Target: UPF0102 protein HRM2_30940, from Desulfobacteraceae.

Target sequence: MENQKQRLGRLAEDAAQAFLENQGFTIVERNYRTRVAEIDIVAKEAETLVFVEVKARGAFSRGGPREAVSLAKQQKIILGARFFLMERGLVDVRVRFDVVAVYEENNAFRIELIRNAFQTD

Starting minibinder sequence: SSYLAKILRIFKKAVKALLEKIKKDPSAENKKIAKKLQEAIRKGQFKLFKEAGDEKDDDDDDDDEEELEEERKIANEFFSLVEQLQKLLA

Predicted starting complex, target first:
């Protein structure tokens, strides 16, 4: 049985994909997984390969960007991107790490795209 | 004890050795060998990572976090060496 949190997460990912497509992104893959990392959405915007973290948040959440995606989660996403690039034999491609924040408010979704939410060191 | 960590240490050692060899002798022959190793690692790494982490690759299990963090550390070190090798071959 799917609980409320799991359903919100699945719906948020679906909404994020539709939003990104409406913004001109091409979706490459959903739920890319390895043993040590997972990426919610891999997409392209023009020539840039974009690794997207989807965050479903209640309207009351006013935490800063640090609380939205922790440093530990950022490192996991970056590692996932490294696996993805190697698997596909992609070298010298422009990459970017974005966050799509999905707020559930009054039976509607408000979506915020945060481009370049974090970078590799 | 982690199976993924053991595999990554083996690959890391091989990449490091080849990186050092190319730094000493950047011949076309050594660069060709390095490109073959990159492809072999890509194929081998992907298959081994899928086999090793099929049902245990669950990010919401905090009880395994210390073991996964060690695996992540070794993976990051491996990728750093691979990226250095890519720069030398470009």
């Amino acid at each position: 049985m799917e609980n409320q949190k799991q359903r919100l997460g699945r719906l948020a990912e679906d909404a994020a994909q539709a939003f990104l497509e409406n913004q001109g992104f091409t979706i490459v893959e959903r739920n890319y997984r390895t043993r040590v990392a997972e990426i919610d959405i891999v997409a392209k915007e023009a020539e840039t390969l974009v690794f997207v973290e989807v965050k479903a948040r209640g309207a009351f959440s006013r935490g800063g960007p640090r609380e939205a995606v922790s440093l530990a989660k950022q490192q996991k996403i970056i590692l996932g991107a490294r696996f993805f690039l190697m698997e596909r034999g992609l070298v010298d491609v422009r990459v970017r790490f974005d966050v799509v924040a999905v707020y559930e408010e009054n039976n509607a979704f408000r979506i915020e795209l945060i481009r370049n939410a974090f970078q590799t060191d | 004890s982690s199976y993924l960590a053991k595999i990554l240490r083996i690959f890391k050692k091989a990449v490091k050795a080849l990186l050092e060899k190319i730094k000493k002798d950047p011949s076309a022959e050594n660069k060709k060998i390095a490109k073959k190793l990159q492809e072999a690692i890509r194929k081998g790494q992907f298959k081994l990572f899928k086999e090793a982490g099929d049902e245990k690759d669950d990010d919401d299990d905090d009880d395994d976090e210390e073991e996964l963090e060690e695996e992540r550390k070794i993976a990051n070190e491996f990728f750093s060496l691979v990226e250095q090798l890519q720069k030398l071959l470009a």

The structures here are computed models, and the effects on binding are estimates drawn from them; none has been tested by experiment.

The first design combines R42Y + F46H, both on the binder's second helix. In the parent sequence, Arg42 lies against target Met86 and hydrogen-bonds to the backbone of target Glu87, while Phe46 rests against Glu87. Together the mutations are predicted to be neutral, and the parent sequence stays as it is. Tyr42 keeps the Met86 contact but not the hydrogen bond, His46 still touches Glu87, and the binder's Gln45 now reaches Met86. That new contact may offset the lost hydrogen bond.

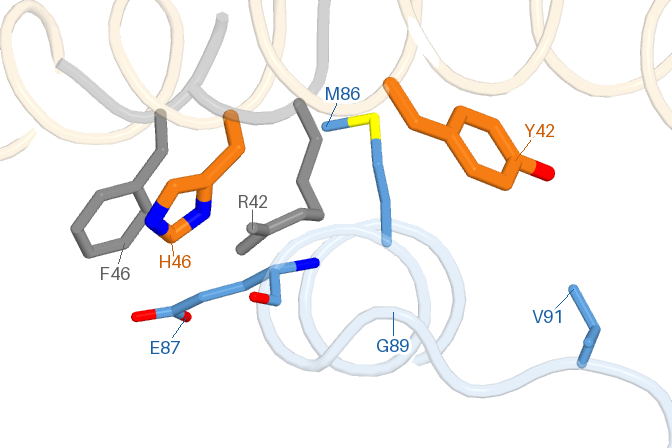
R42Y + F46H on the binder, with the old side chains in gray, the new ones in orange, and target residues Met86, Glu87, Gly89 and Val91 in blue. Throughout, dashed lines are the polar contacts of just the one model drawn; the description keeps to bonds found in a majority of the models.

The next design carries a single mutation, E83S, on the third helix. Glu83 forms a salt bridge with target Arg82. The modeled interaction gets weaker, so the parent sequence is kept. Ser83 has no steady contact with the target, and the hydrogen bond from the binder's Asn76 to the same arginine disappears too. Serine is short and uncharged, so it probably cannot replace glutamate as a partner for a positive side chain.

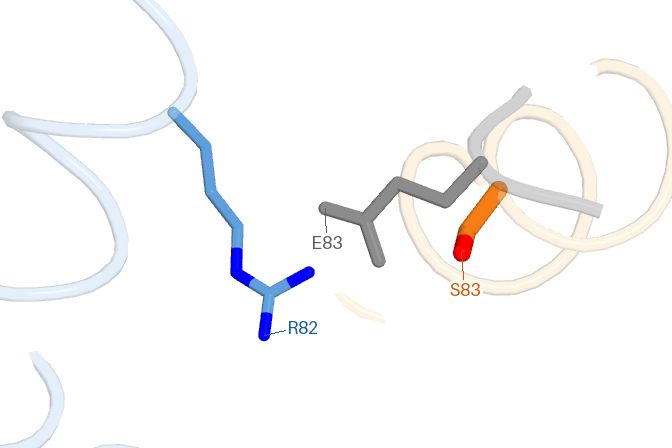
E83S beside target Arg82.

F46Y + N76I comes next, pairing a site on helix 2 with one on helix 3. Phe46 lies against target Glu87, and Asn76 hydrogen-bonds to target Arg82. This design is computed to be unfavorable and is not carried forward. Neither new side chain is placed reliably by the model, so the contacts do not explain the result. Isoleucine cannot form a side-chain hydrogen bond as asparagine does, which may contribute, but the two mutations are not separated here.

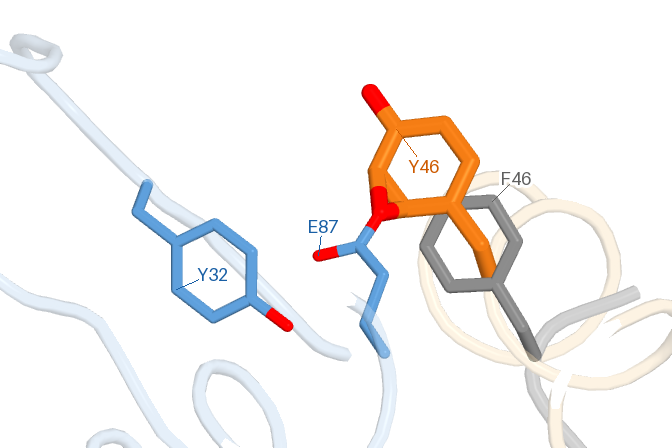
F46Y on helix 2, with target residues Tyr32 and Glu87.

D57E + E65A tests the edge of the interface. Asp57, in the loop between helices 2 and 3, comes only marginally close to target Arg33, and Glu65, on helix 3, is similarly marginal near target Lys76. The pair is predicted to make no real difference, and the parent sequence is unchanged. Neither Glu57 nor Ala65 has a steady contact with the target. With so little contact at either site beforehand, there was probably little to lose.

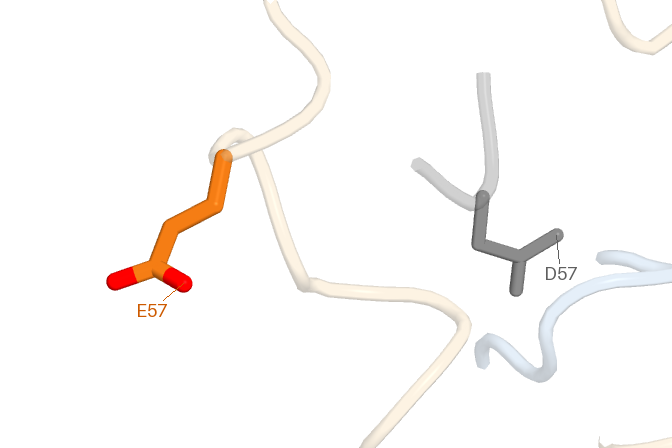
D57E in the binder loop, with the old binder laid onto the new pose and no target residue close enough to be drawn.

In the next design, V82Y changes a helix 3 position where valine makes no steady contact with the target. The mutation is predicted to boost binding by a large margin, and it becomes part of the parent sequence. Tyr82 now lies against target Met86. As this is the only change, the gain belongs to the tyrosine, and the likely reason is that its larger aromatic side chain can cover a greasy methionine that valine does not reach.

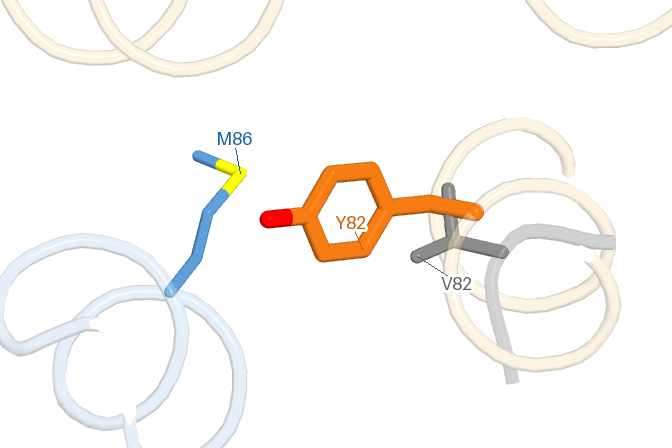
V82Y beside target Met86.

F78H + E83S is built on the parent with Tyr82. Phe78 rests against target Met86, and Glu83 holds its salt bridge with target Arg82, both from helix 3. The pair is predicted to be strongly deleterious and is dropped. Both contacts vanish, while the binder's Gln86 picks up target Val91. E83S alone was already unfavorable in the earlier parent. The larger drop here hints that replacing Phe78 with the more polar histidine also costs something, though F78H is never tried by itself.

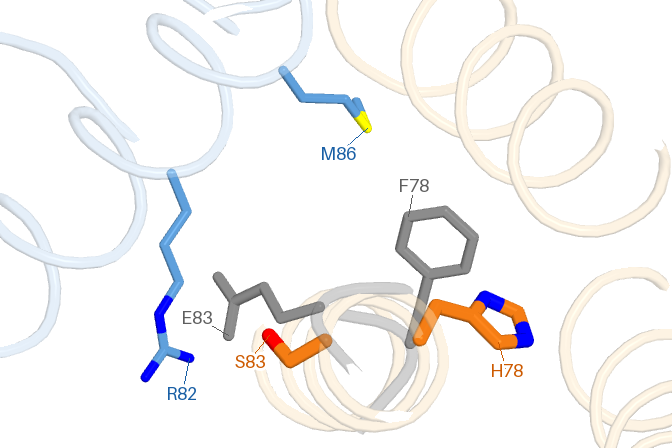
F78H + E83S, with target residues Arg82 and Met86.

F46V + Q84D returns to helix 2 and adds a helix 3 site. Phe46 is in contact with target Glu87, and Gln84 has no steady target contact. Binding is expected to stay about level, so the parent sequence stands. Val46 touches both Met86 and Glu87 of the target, Asp84 remains without a steady contact, and the binder's Lys50 gains a salt bridge with Glu87. The smaller valine is still hydrophobic, which may be enough at this position.

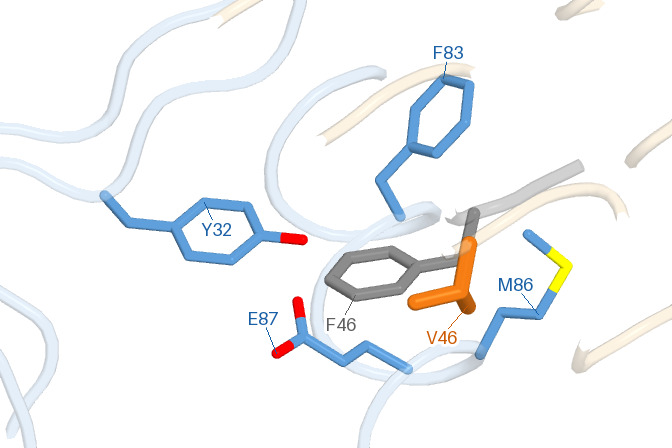
F46V, with target residues Tyr32, Phe83, Met86 and Glu87.

With N76L + E83D, both binder residues that engage target Arg82 change at once: Asn76 through a hydrogen bond and Glu83 through a salt bridge. The modeled interaction gets much weaker, and the parent sequence is retained. Asp83 keeps the salt bridge, while Leu76 swaps the hydrogen bond for contact with target Leu79. Elsewhere, Arg42 loses its hydrogen bond to the backbone of Glu87, and Phe78 loses Met86. Giving up a polar partner for Arg82 may be part of the cost, but the design does not show which mutation matters more.

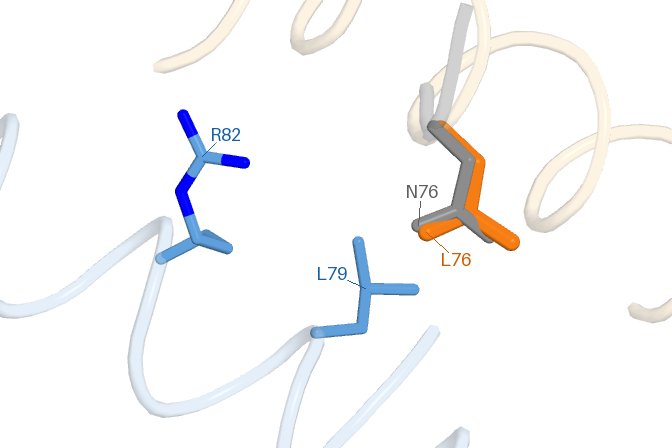
N76L, with target residues Leu79 and Arg82.

R42K + Q45I alters two neighboring parts of helix 2. In the current parent, Arg42 hydrogen-bonds to the backbone of target Met86 and Glu87 and also lies against Met86, whereas Gln45 has no steady contact. The combination is computed to be favorable, and both mutations are carried forward. Lys42 gives up the hydrogen bonds but touches Met86 and Glu87, and Ile45 now reaches Phe83 and Met86. A hydrophobic side chain facing two hydrophobic ones plausibly helps, although the pair cannot show how the gain divides.

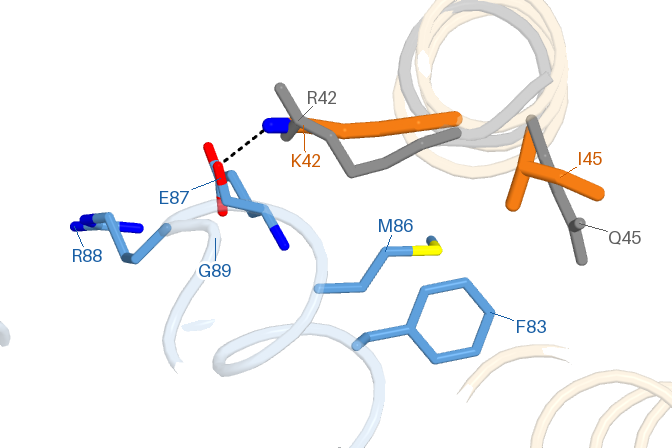
R42K + Q45I, with target residues Phe83, Met86, Glu87, Arg88 and Gly89.

K56E + R72M joins a loop change to one on helix 3. Lys56 makes no steady contact. Arg72 hydrogen-bonds to the backbone of target Val36 and lies along Val36, Lys76 and Leu79, although its positive charge sits close to that of Lys76. The pair is predicted to diminish binding, and the parent sequence remains. Met72 covers the same three residues plus Gln75, and Glu56 still touches nothing steadily. Binder Phe46 loses Phe83 and Met86, and Glu67 loses its salt bridge with Arg35. Removing the like charge does not pay off overall, perhaps because methionine cannot replace arginine's hydrogen bond.

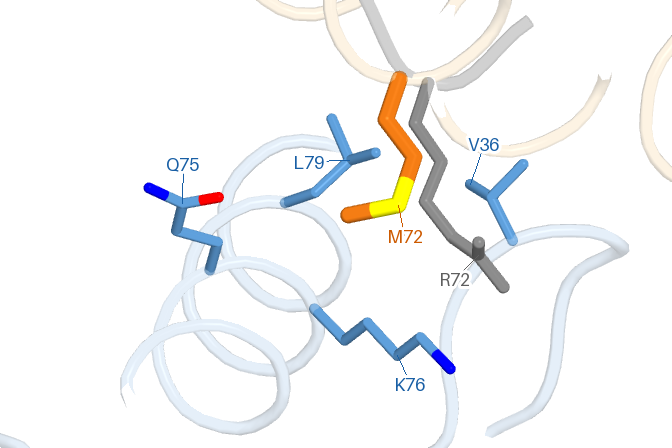
R72M, with target residues Val36, Gln75, Lys76 and Leu79.

S80D + Q86A follows, with both sites on helix 3. Ser80 only grazes target Arg82, and Gln86 lies against target Val91. The design is predicted to be beneficial, and both mutations join the parent sequence. Asp80 forms a salt bridge with Arg82. Ala86 keeps only a slight contact with Val91, but the binder's Ala90 takes up that residue and Ala75 touches Phe83. The new opposite charge facing Arg82 is a likely contributor, though Q86A is not tested separately.

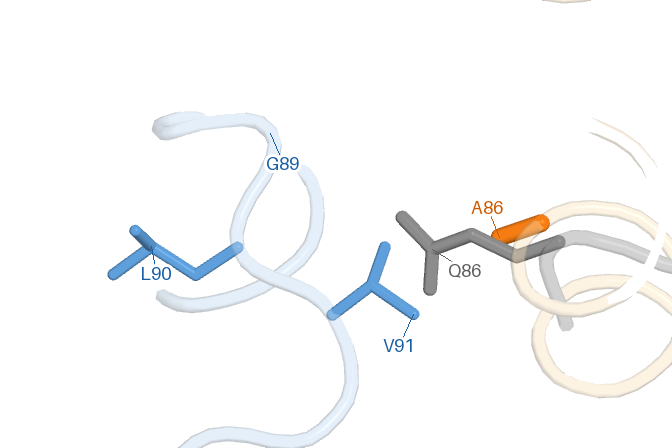
Q86A, with target residues Gly89, Leu90 and Val91.

L68M is a single mutation on helix 3, where Leu68 rests against target Arg35. It is predicted to be neutral, so the parent sequence does not change. Met68 keeps the same contact, and the two side chains are similar in size and hydrophobicity, which probably explains the level result.

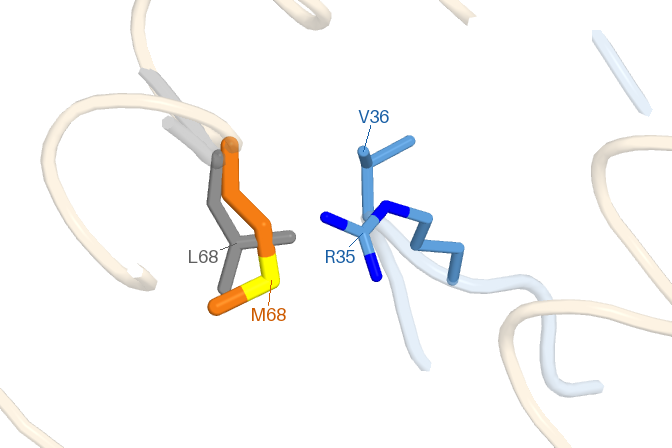
L68M, with target residues Arg35 and Val36.

E69R reverses a charge on helix 3, where Glu69 comes only loosely near target Lys76. Predicted binding holds steady, and the parent sequence is kept. Arg69 has no steady contact with the target, so its new charge probably matters little.

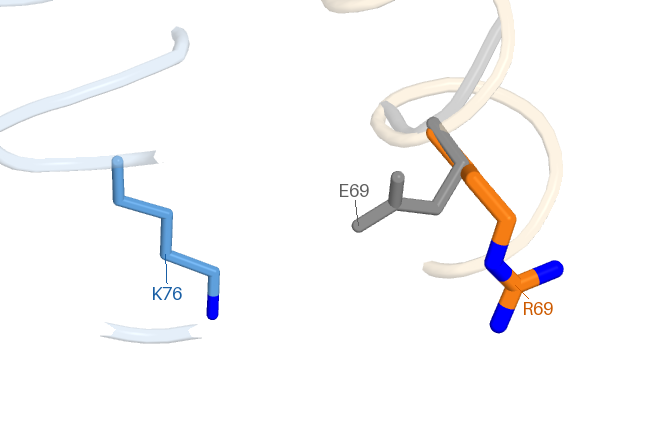
E69R near target Lys76.

E71L + F79L changes two helix 3 residues with several contacts. Glu71 lies against target Arg35 and forms a salt bridge with it, and Phe79 touches Leu79, Arg82, Phe83 and Met86. The pair is computed to be highly unfavorable and is discarded. Leu71 only skims Arg35 and Val36, while Leu79 on the binder loses the target's own Leu79. Binder residues Leu4 and Ala52 also lose Arg35, and Phe46 loses Phe83; Lys42 gains Glu87. The loss of a charge partner and of an aromatic ring are both plausible causes, and the design does not separate them.

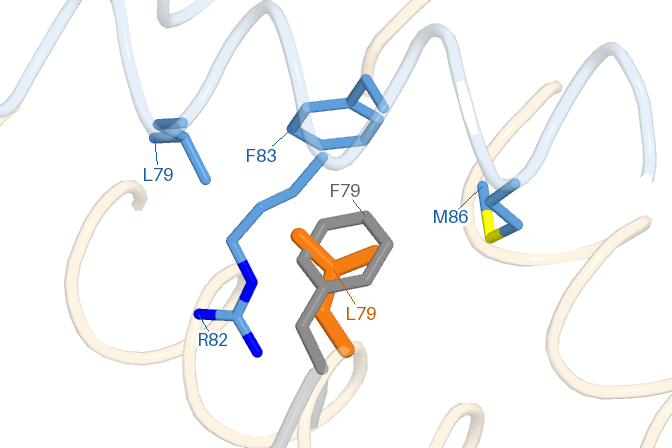
F79L, with target residues Leu79, Arg82, Phe83 and Met86.

L68R + D80L acts on two more helix 3 positions. Leu68 rests against target Arg35, and Asp80 holds its salt bridge with target Arg82. The modeled interaction gets weaker, leaving the parent sequence in place. Arg68 still touches Arg35 but brings a like charge close to it, and Leu80 has no steady contact. Lys50 gains Thr34, while Ala52 loses Arg35. Both swaps put an unsuitable side chain near a target arginine, which may account for the drop.

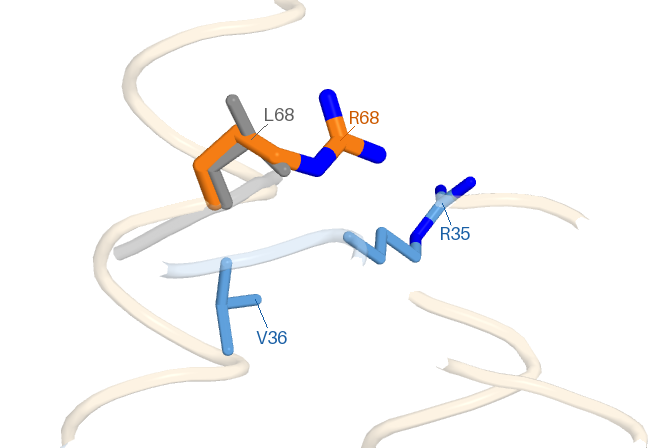
L68R, with target residues Arg35 and Val36.

E83V tests position 83 alone again, now in a parent that also has Asp80. Glu83 forms a salt bridge with target Arg82. The mutation is predicted to be deleterious and is not kept. Val83 only brushes Arg82, though the backbone of binder Phe79 now hydrogen-bonds to that arginine. Phe46 loses Phe83 and Met86, and Ala90 loses Val91. An uncharged side chain probably cannot make up for the missing salt bridge.

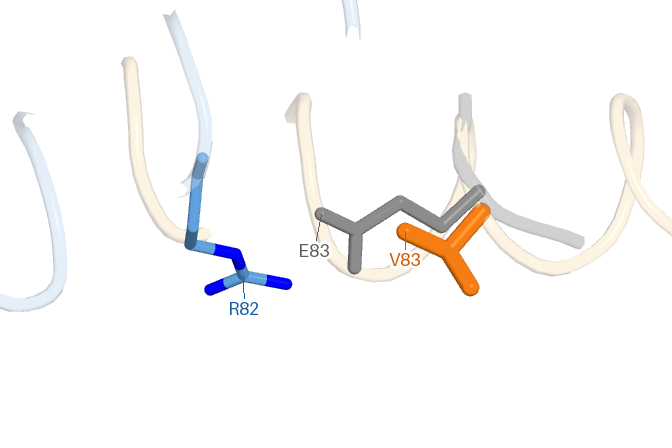
E83V beside target Arg82.

The best design overall is the starting sequence with R42K + Q45I + S80D + V82Y + Q86A, and its predicted binding is far stronger than that of the start.

Final sequence: SSYLAKILRIFKKAVKALLEKIKKDPSAENKKIAKKLQEAIKKGIFKLFKEAGDEKDDDDDDDDEEELEEERKIANEFFDLYEQLAKLLA

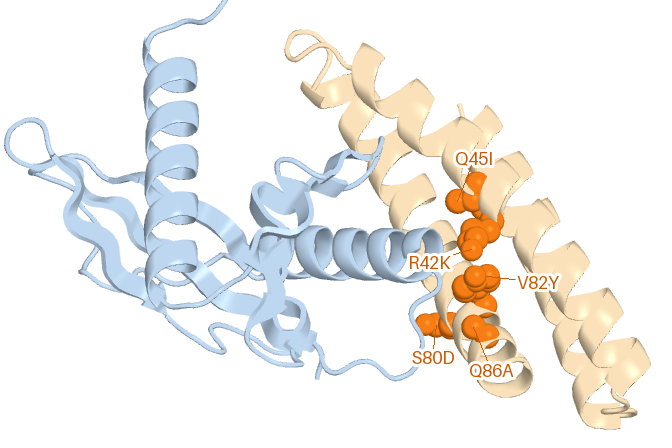
The whole final complex, with the target in pale blue, the binder in pale orange, and the side chains that differ from the start as orange spheres.

The predictions favor a binder that meets this target with two kinds of side chain. Around target Phe83 and Met86 they favor hydrophobic and aromatic groups. Tyr82 is the clearest case, since it is tested alone; Ile45 arrives together with R42K, and replacements of Phe78 and Phe79 appear only in unfavorable pairs. Position 46 is more forgiving: histidine and valine sit in neutral pairs, and tyrosine in an unfavorable one.

Around target Arg82, the predictions favor negative charge. Glu83 has the best support, because serine and valine each weaken the modeled interaction on their own. Asp80 fits the same pattern, though only through paired mutations. Asn76 appears worth keeping, as both hydrophobic replacements fall in unfavorable pairs.

Near target Arg35, Glu71 and Glu67 supply salt bridges, and position 68 accepts leucine or methionine, while arginine there is doubtful. Arg72 also looks worth keeping for its hydrogen bond to the backbone of Val36, though its replacement is tested only alongside K56E. What the predictions advise against is leaving Arg82 without its acidic partner, adding positive charge beside Arg35, or trimming the aromatic residues that cover Phe83 and Met86. Changes at positions with little target contact, such as 57, 65 and 69, are expected to matter little.